How can a helix grip a surface made largely of loops? That was the problem posed by this site on a phospholipase D-like protein from Exiguobacterium, where glycines and alanines offered little but backbone to hold, alongside polar, charged and aromatic side chains. All structures and binding changes here came from a computational model, not from measurement.

The target's sequence was: MVLKSRITESESSIVLSVAAGQTIHLIEKCFVHAHPISNGYNYTPTKYITFRQANGGVMNKIYNIDRTFPIEMKSWEKEINQFDIPENIKKELTMYITSRYKDFDFDKAPKYKFYLLRLLCELPNNPHPPSNNAGGWYYDLKDLKESTGVVNTIKKSK

The starting minibinder, 73 residues long, was: SLEEIIRELKRILYNLEEEGASVDNEIKEAESSGEDGEELERLKARLRAINRAIRILDQILSILEAMERRLSQ

Backbone model:
């Protein structure tokens, strides 16, 4: 069909990028991420997430965000048991939470937002920002995949 | 012990990353609402300080972890 006319497809999809220097190993092992539900965590919803590692912010994997849900940490075990999710995922959540309590605690808010993740792809090109900073940033998926090193955030005005 | 020092340093780094995420979001909200430029600059300065502290502490942690590996051999 001629009218499909070589629409230059924007292969871009927005990827949320968060700093996870100390929790990256838990994220990779359990396929879970969590942050406090508080005023300081108002991320734009995205289908994809990646994590900036310590010492430069390399992002070597992109994940699908399959589900998110809040958990009241005082009753986390009861809440997880009530979720309609597979038992293996309940085990991964339990492993994440118990390991995180051991090392870092959940003391910044009564509730945390949990993300269930599924690996979308690895990034062997090891994209990284010019300078790693804390906070939530947004990248174009294509830019992350095609970078030969330094990658820049989406520069669109709001 | 060295192990305890490493554990505490990791907790400090984790807390700095979370504080930085909070400050970064405050900056974004202030920019979108057109808030006072002086307050915005204070938030930006705070975030720069947090990010500098993270970079320095990451380097120290790397040194301590290398030392721990040598002592366990």
């Amino acid at each position: 069909m001629v009218l499909k006319s070589r629409i230059t497809e924007s292969e871009s999809s927005i990827v949320l990028s968060v700093a996870a220097g100390q929790t990256i190993h838990l994220i990779e092992k359990c396929f879970v991420h969590a942050h406090p539900i508080s005023n300081g965590y108002n991320y734009t919803p995205t289908k994809y997430i990646t994590f900036r590692q310590a010492n430069g912010g390399v992002m070597n994997k992109i994940y699908n965000i399959d589900r998110t849900f809040p958990i009241e940490m005082k009753s986390w075990e009861k809440e997880i048991n009530q979720f309609d999710i597979p038992e293996n995922i309940k085990k991964e959540l339990t492993m994440y939470i118990t390991s995180r309590y051991k090392d870092f605690d959940f003391d910044k808010a009564p509730k945390y937002k949990f993300y269930l993740l599924r690996l979308l792809c690895e990034l062997p090109n090891n994209p990284h920002p010019p300078s790693n900073n804390a906070g939530g940033w947004y990248y174009d998926l294509k830019d992350l995949k095609e970078s030969t090193g330094v990658v820049n955030t989406i520069k669109k005005s709001k | 012990s060295l192990e305890e020092i490493i554990r505490e340093l990791k907790r400090i780094l984790y807390n700095l990353e979370e504080e930085g995420a909070s400050v970064d979001n405050e900056i974004k909200e202030a920019e979108s609402s057109g808030e006072d430029g002086e307050e915005l600059e204070r938030l930006k300065a705070r975030l720069r300080a947090i990010n500098r502290a993270i970079r320095i502490l990451d380097q120290i942690l790397s040194i301590l972890e290398a030392m721990e590996r040598r002592l366990s051999q």

The binder's first helix made most of the interface. Its Tyr14 lay against target Gln22, Thr23, Arg100 and Phe104, and its Glu18 formed a salt bridge with that arginine. Binder Arg11, Glu17 and Lys28 hydrogen-bonded to the target backbone at Asp103, Gly21 and Gly136, respectively, while Asn51, on the binder's second helix, reached target Asn133 and Ala134. In each round, a script mutated the best design so far, the current lead.

Introduced into the starting design, valine in place of Ala21 and aspartate in place of Glu29 produced a large loss in predicted binding. Valine rested on target Tyr41 as alanine had, but the shorter aspartate lost the hydrogen bond to target Asn42. That loss or valine's poor fit to a helix may have been responsible, and neither mutation was kept.

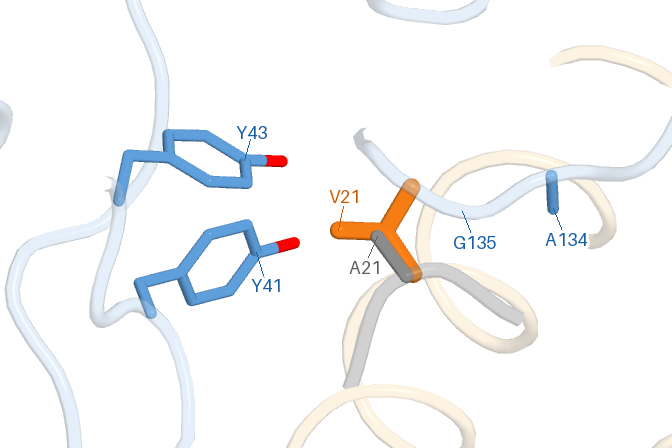
Valine in place of Ala21 near target Tyr41, Tyr43 and Gly135, with the old side chain gray, the new one orange and target residues blue. Throughout, dashed lines are the polar contacts of just the one model drawn; the text counts only contacts that most of the models share.

The next round tried histidine in place of Tyr14 and threonine in place of Ala21; binding rose, per the model. Histidine touched less of the target than tyrosine had, but kept contact with Gln22 and Phe104 and the hydrogen bond to Arg100. Threonine stayed on target Tyr41, reached Tyr43 and Gly135, and hydrogen-bonded to the Gly135 backbone. Shaped like valine but bearing a hydroxyl, it plausibly suited this loop better, though neither mutation was tested alone. Both entered the current lead.

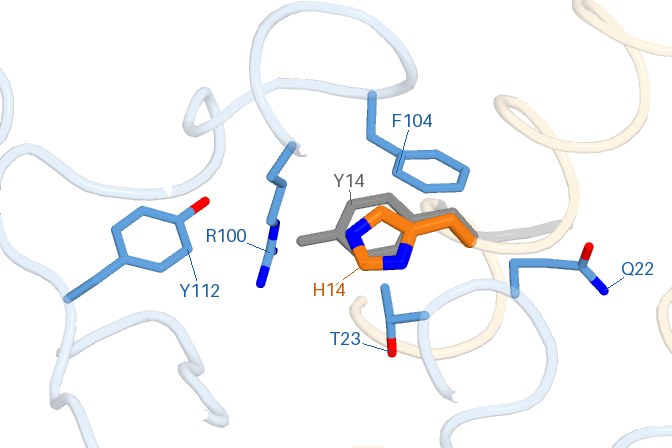
Histidine in place of Tyr14, among target Gln22, Thr23, Arg100 and Phe104.

Modeling suggested that, with tyrosine in place of Asp24 and asparagine in place of Asp58, the binder lost affinity. It also took a different pose. Position 24 left target Gly135 to hydrogen-bond with Asp66 and lie against Arg67, Ile85 and Pro86, while position 58, already peripheral, only grazed target Lys91. The bulky ring may have fitted poorly at the original site.

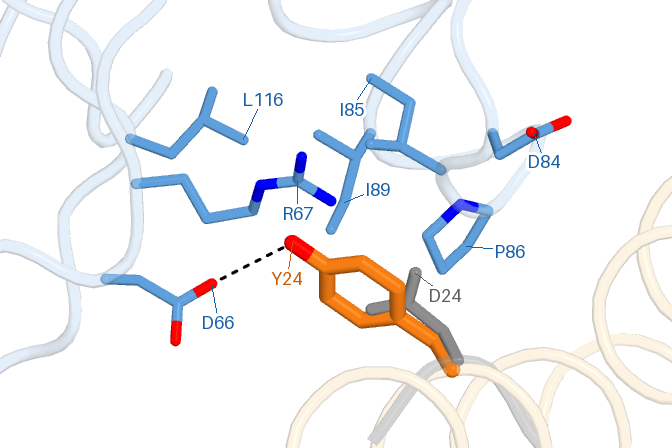
Tyrosine in place of Asp24 near target Asp66, Arg67, Ile85 and Pro86, with the old binder laid onto the new pose.

With leucine in place of Glu17 and aspartate in place of Ser62, the modeled complex seemed more loosely bound. Aspartate preserved serine's hydrogen bond to target Asn55. Leucine, whose side chain cannot hydrogen-bond, gave up the link to the target's Gly21 backbone and most contact with Ala19, making it the likelier cause.

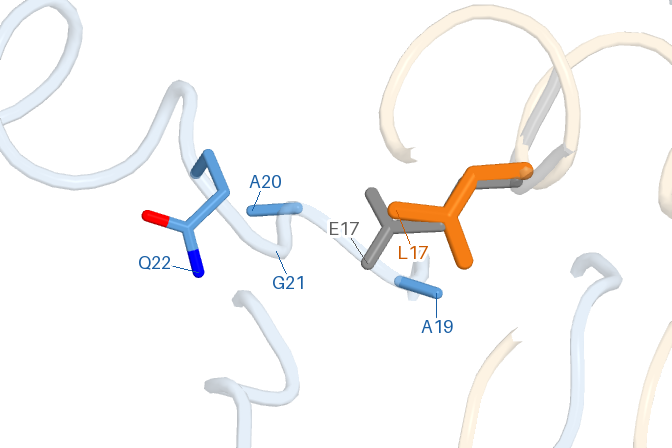
Leucine in place of Glu17, beside target Ala19, Ala20, Gly21 and Gln22.

As a result of asparagine in place of Arg11 and leucine in place of Gly20, predicted affinity was essentially unchanged. The pose shifted: position 11 exchanged its bond to the target's Asp103 backbone for contact with Phe104 and hydrogen bonds to Asp105, and leucine settled on target Ala134. Binder Glu17 meanwhile let go of target Ala19 and Gly21, so gains and losses may have canceled. The current lead stood.

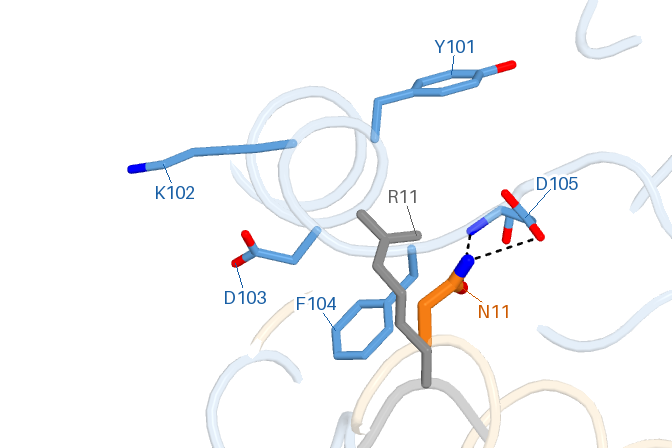
Asparagine in place of Arg11, near target Asp103, Phe104 and Asp105.

Modeled next were tryptophan in place of Asn15 and leucine in place of Glu18, and they appeared to impair binding. Both new side chains leaned on target Lys108. Position 18 kept its backbone hydrogen bond to target Tyr41 but lost the Pro36 contact and the Arg100 salt bridge. Depriving that arginine of its acidic partner probably cost more than a new bridge from binder Glu19 to target Lys108 returned.

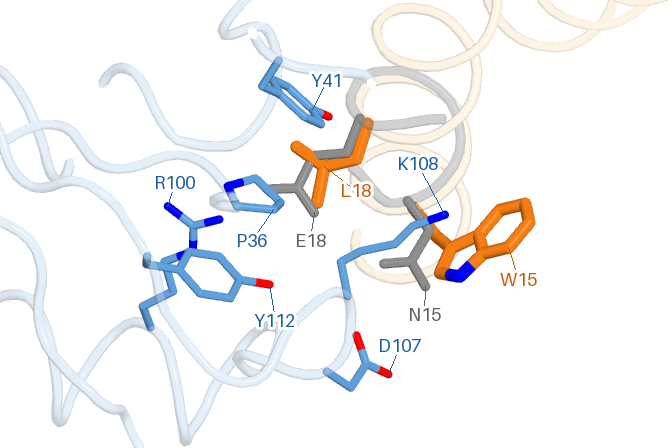
Tryptophan in place of Asn15 and leucine in place of Glu18, with target Pro36, Tyr41, Arg100 and Lys108.

Introduced into the current lead, serine in place of Thr21 and asparagine in place of Asp24 produced no net change in predicted binding. Serine retained only the contact with target Tyr41, and asparagine sat on target Gly135 as aspartate had. The contacts did not explain why shedding threonine's hydrogen bond carried no evident cost. The pair was not adopted.

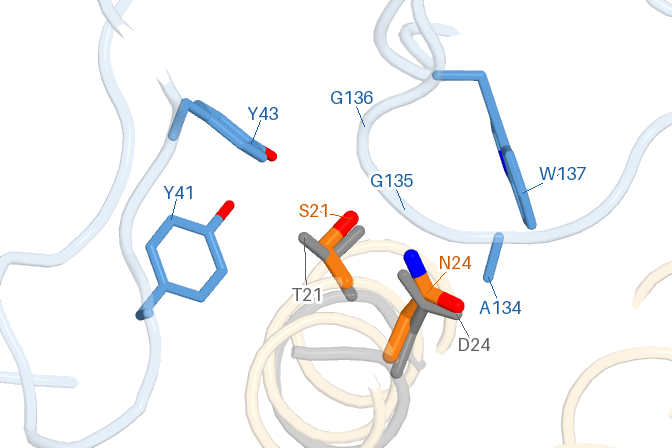
Serine in place of Thr21 and asparagine in place of Asp24, with target Tyr41, Tyr43 and Gly135.

Another round tried histidine in place of Arg11 and phenylalanine in place of Leu13; binding dropped, per the model. Histidine touched target Phe104 but lacked arginine's bond to the Asp103 backbone. Phenylalanine stayed on target Gln22, while binder His14 lost its own contact there, perhaps crowded out by the larger neighbor.

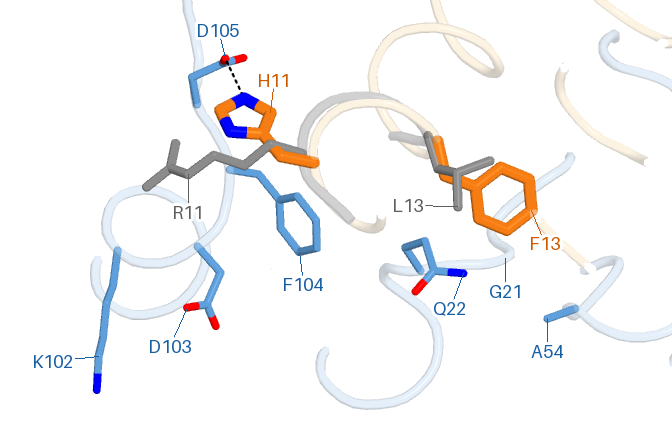
Histidine in place of Arg11 and phenylalanine in place of Leu13, with target Gln22, Asp103 and Phe104.

Modeling suggested that, given threonine in place of Leu13 and tyrosine in place of Glu17, the binder lost affinity. Threonine made no lasting contact where leucine had met target Gln22. Tyrosine covered target Ala19, Gly21 and Ala134 without glutamate's hydrogen bond to the backbone. Together with the earlier leucine at position 17, this hinted that nonpolar contact was a poor substitute there.

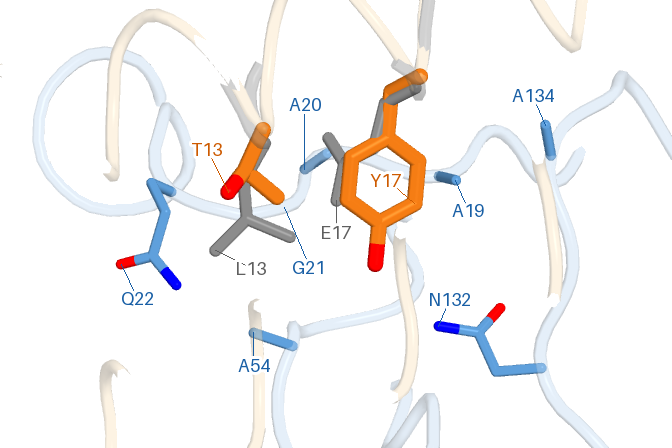
Threonine in place of Leu13 and tyrosine in place of Glu17, with target Ala19, Gly21, Gln22 and Ala134.

With valine in place of Leu13 and glutamine in place of Lys28, the modeled complex seemed just as tightly bound. Valine still reached target Gln22, but glutamine lost lysine's bond to the target's Gly136 backbone. Hydrogen bonds gained from binder Glu29 to target Asn42, and from binder Asn51 to target Asn133, may have compensated. Neither mutation was retained.

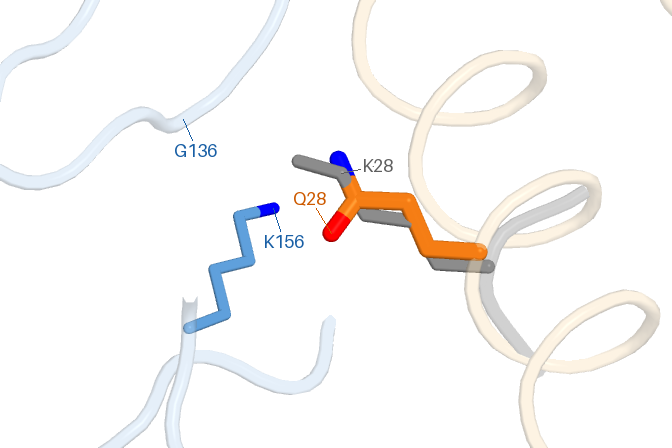
Glutamine in place of Lys28, near target Gly136 and Lys156.

As a result of asparagine in place of Asp24 and glycine in place of Asn25, predicted affinity increased. Position 24 now met target Ala134 as well as Gly135. Glycine surrendered a bond to the target's Gly40 backbone and close contact with Gly40, Tyr41 and Asn42, and binder Thr21 lost its bond to target Gly135. In exchange, binder Ser22 bonded to the target's Asn39 backbone, and target Lys108 gained a hydrogen bond from binder Asn15 and a salt bridge with binder Glu18. Removing a side chain may have let the helix settle differently, though glycine was never tested alone. Both mutations joined the current lead.

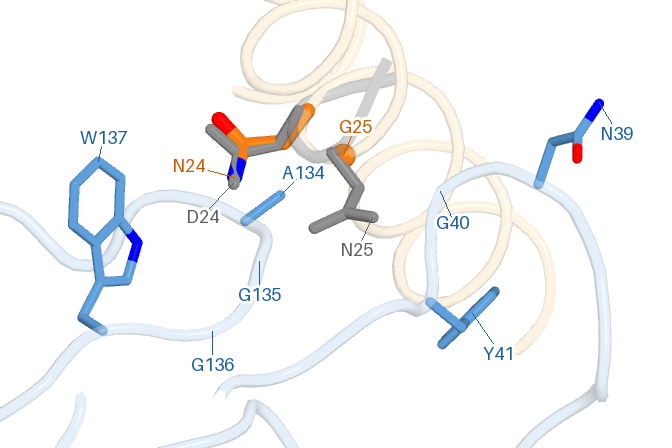
Asparagine in place of Asp24 and glycine in place of Asn25, with target Asn39, Gly40, Ala134 and Gly135.

The model then took tyrosine in place of Lys10 and histidine in place of Asn51, which appeared to impair binding severely. Lysine had rested on target Gln22, and asparagine had touched target Asn133 and bonded to the Ala134 backbone. The mutant could not be placed reliably on the target, so there were no trustworthy new contacts to explain the loss.

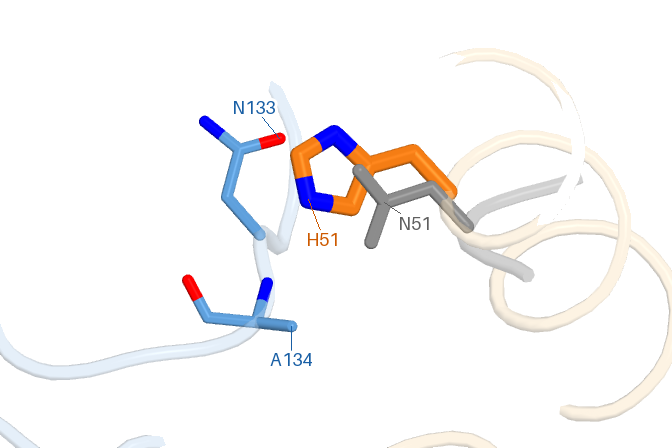
Histidine in place of Asn51, with target Asn133 and Ala134.

Introduced into the current lead, arginine in place of Lys10 and tyrosine in place of Asn15 produced no net change in computed binding. Arginine kept the contact with target Gln22. Tyrosine lay against target Lys108 where asparagine had hydrogen-bonded, and that lysine's salt bridge passed from binder Glu18 to Glu19. This looked like an even trade, and it was not carried forward.

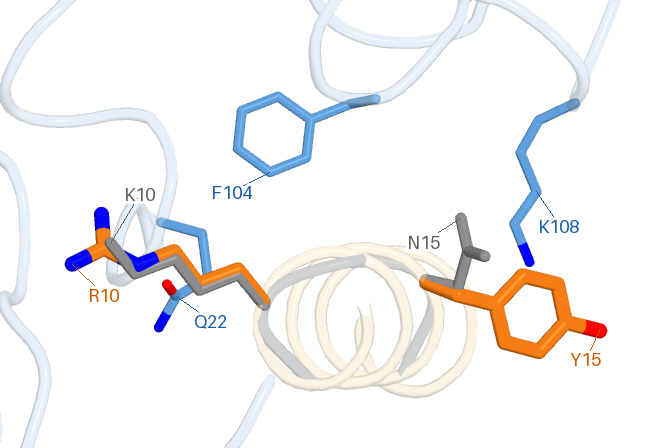
Arginine in place of Lys10 and tyrosine in place of Asn15, with target Gln22, Phe104 and Lys108.

Arginine in place of Lys10 was tried again, with asparagine in place of Ser62; binding held steady, per the model. Each replacement did its predecessor's job, arginine touching target Gln22 and asparagine hydrogen-bonding to target Asn55. Such similar chemistry probably explained the tie, which left the current lead in place.

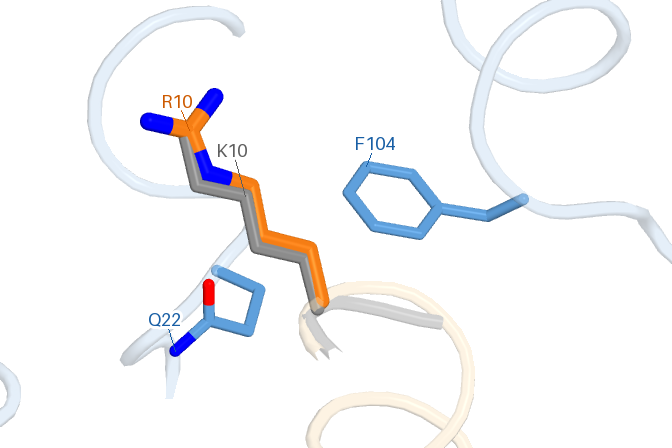
Arginine in place of Lys10, near target Gln22 and Phe104.

Modeling suggested that, with arginine in place of Lys10 and isoleucine in place of Leu13, the binder retained its affinity. Both positions still met target Gln22. Polar links to target Asp103 and Lys108 disappeared, perhaps partly offset by a hydrogen bond from binder Asn15 to target Asp105. These mutations were also set aside.

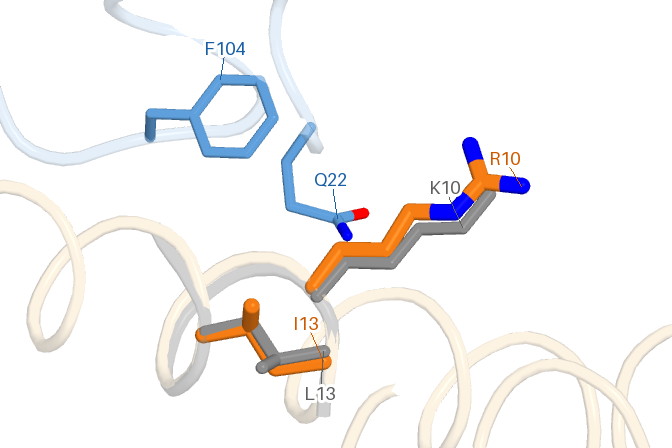
Arginine in place of Lys10 and isoleucine in place of Leu13, with target Gln22 and Phe104.

With tyrosine in place of Arg11 and threonine in place of His14, the modeled complex seemed far more loosely bound. Tyrosine traded the bond to the target's Asp103 backbone for contact with Phe104 and a bond to Asp107. Threonine still touched target Phe104 but reached neither Gln22 nor Arg100. Tyrosine and histidine at position 14 had both spanned those residues, suggesting that threonine was too short, although position 11 may have shared the blame.

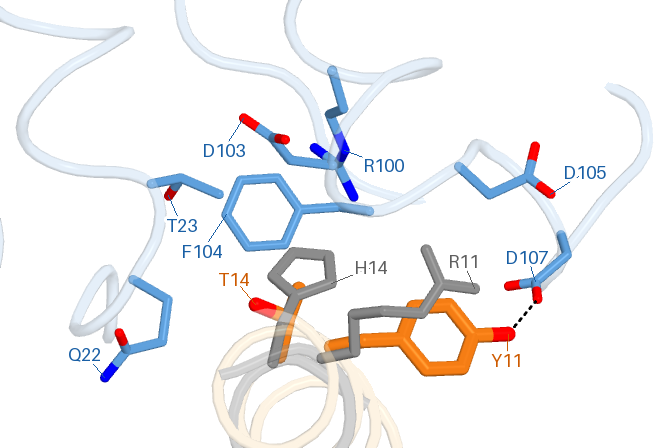
Tyrosine in place of Arg11 and threonine in place of His14, with target Gln22, Arg100, Phe104 and Asp107.

The best design overall carried His14, Thr21, Asn24 and Gly25, and was predicted to bind far better than the start. Its sequence was: SLEEIIRELKRILHNLEEEGTSVNGEIKEAESSGEDGEELERLKARLRAINRAIRILDQILSILEAMERRLSQ

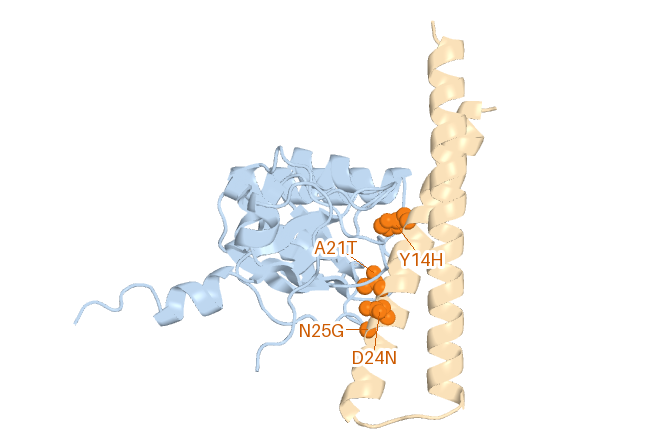
The whole final complex, with the target pale blue, the binder pale orange and side chains that differ from the start as orange spheres.

Because the mutations came in pairs, lessons about single positions remained inferences. The predictions favored an interface centered on the binder's first helix, with a hydrogen-bonding ring at position 14 spanning target Gln22, Arg100 and Phe104, glutamate at 18 facing target Arg100 and Lys108, and glutamate at 17 reaching the target's Gly21 backbone. Farther along the binder, they favored a small hydroxyl-bearing residue at 21 and asparagine at 24 paired with glycine at 25, supported from the second helix by Asn51 and a polar residue at 62.

The model tolerated lysine or arginine at binder position 10, a branched aliphatic side chain at 13, and asparagine or tyrosine at 15. It disfavored designs that put rings at 11, 24 or 51, shortened the side chain at 14, or exchanged the glutamate at 17 or 18 for something more hydrophobic. On this loop-rich surface, the predictions generally favored well-placed polar groups over added bulk.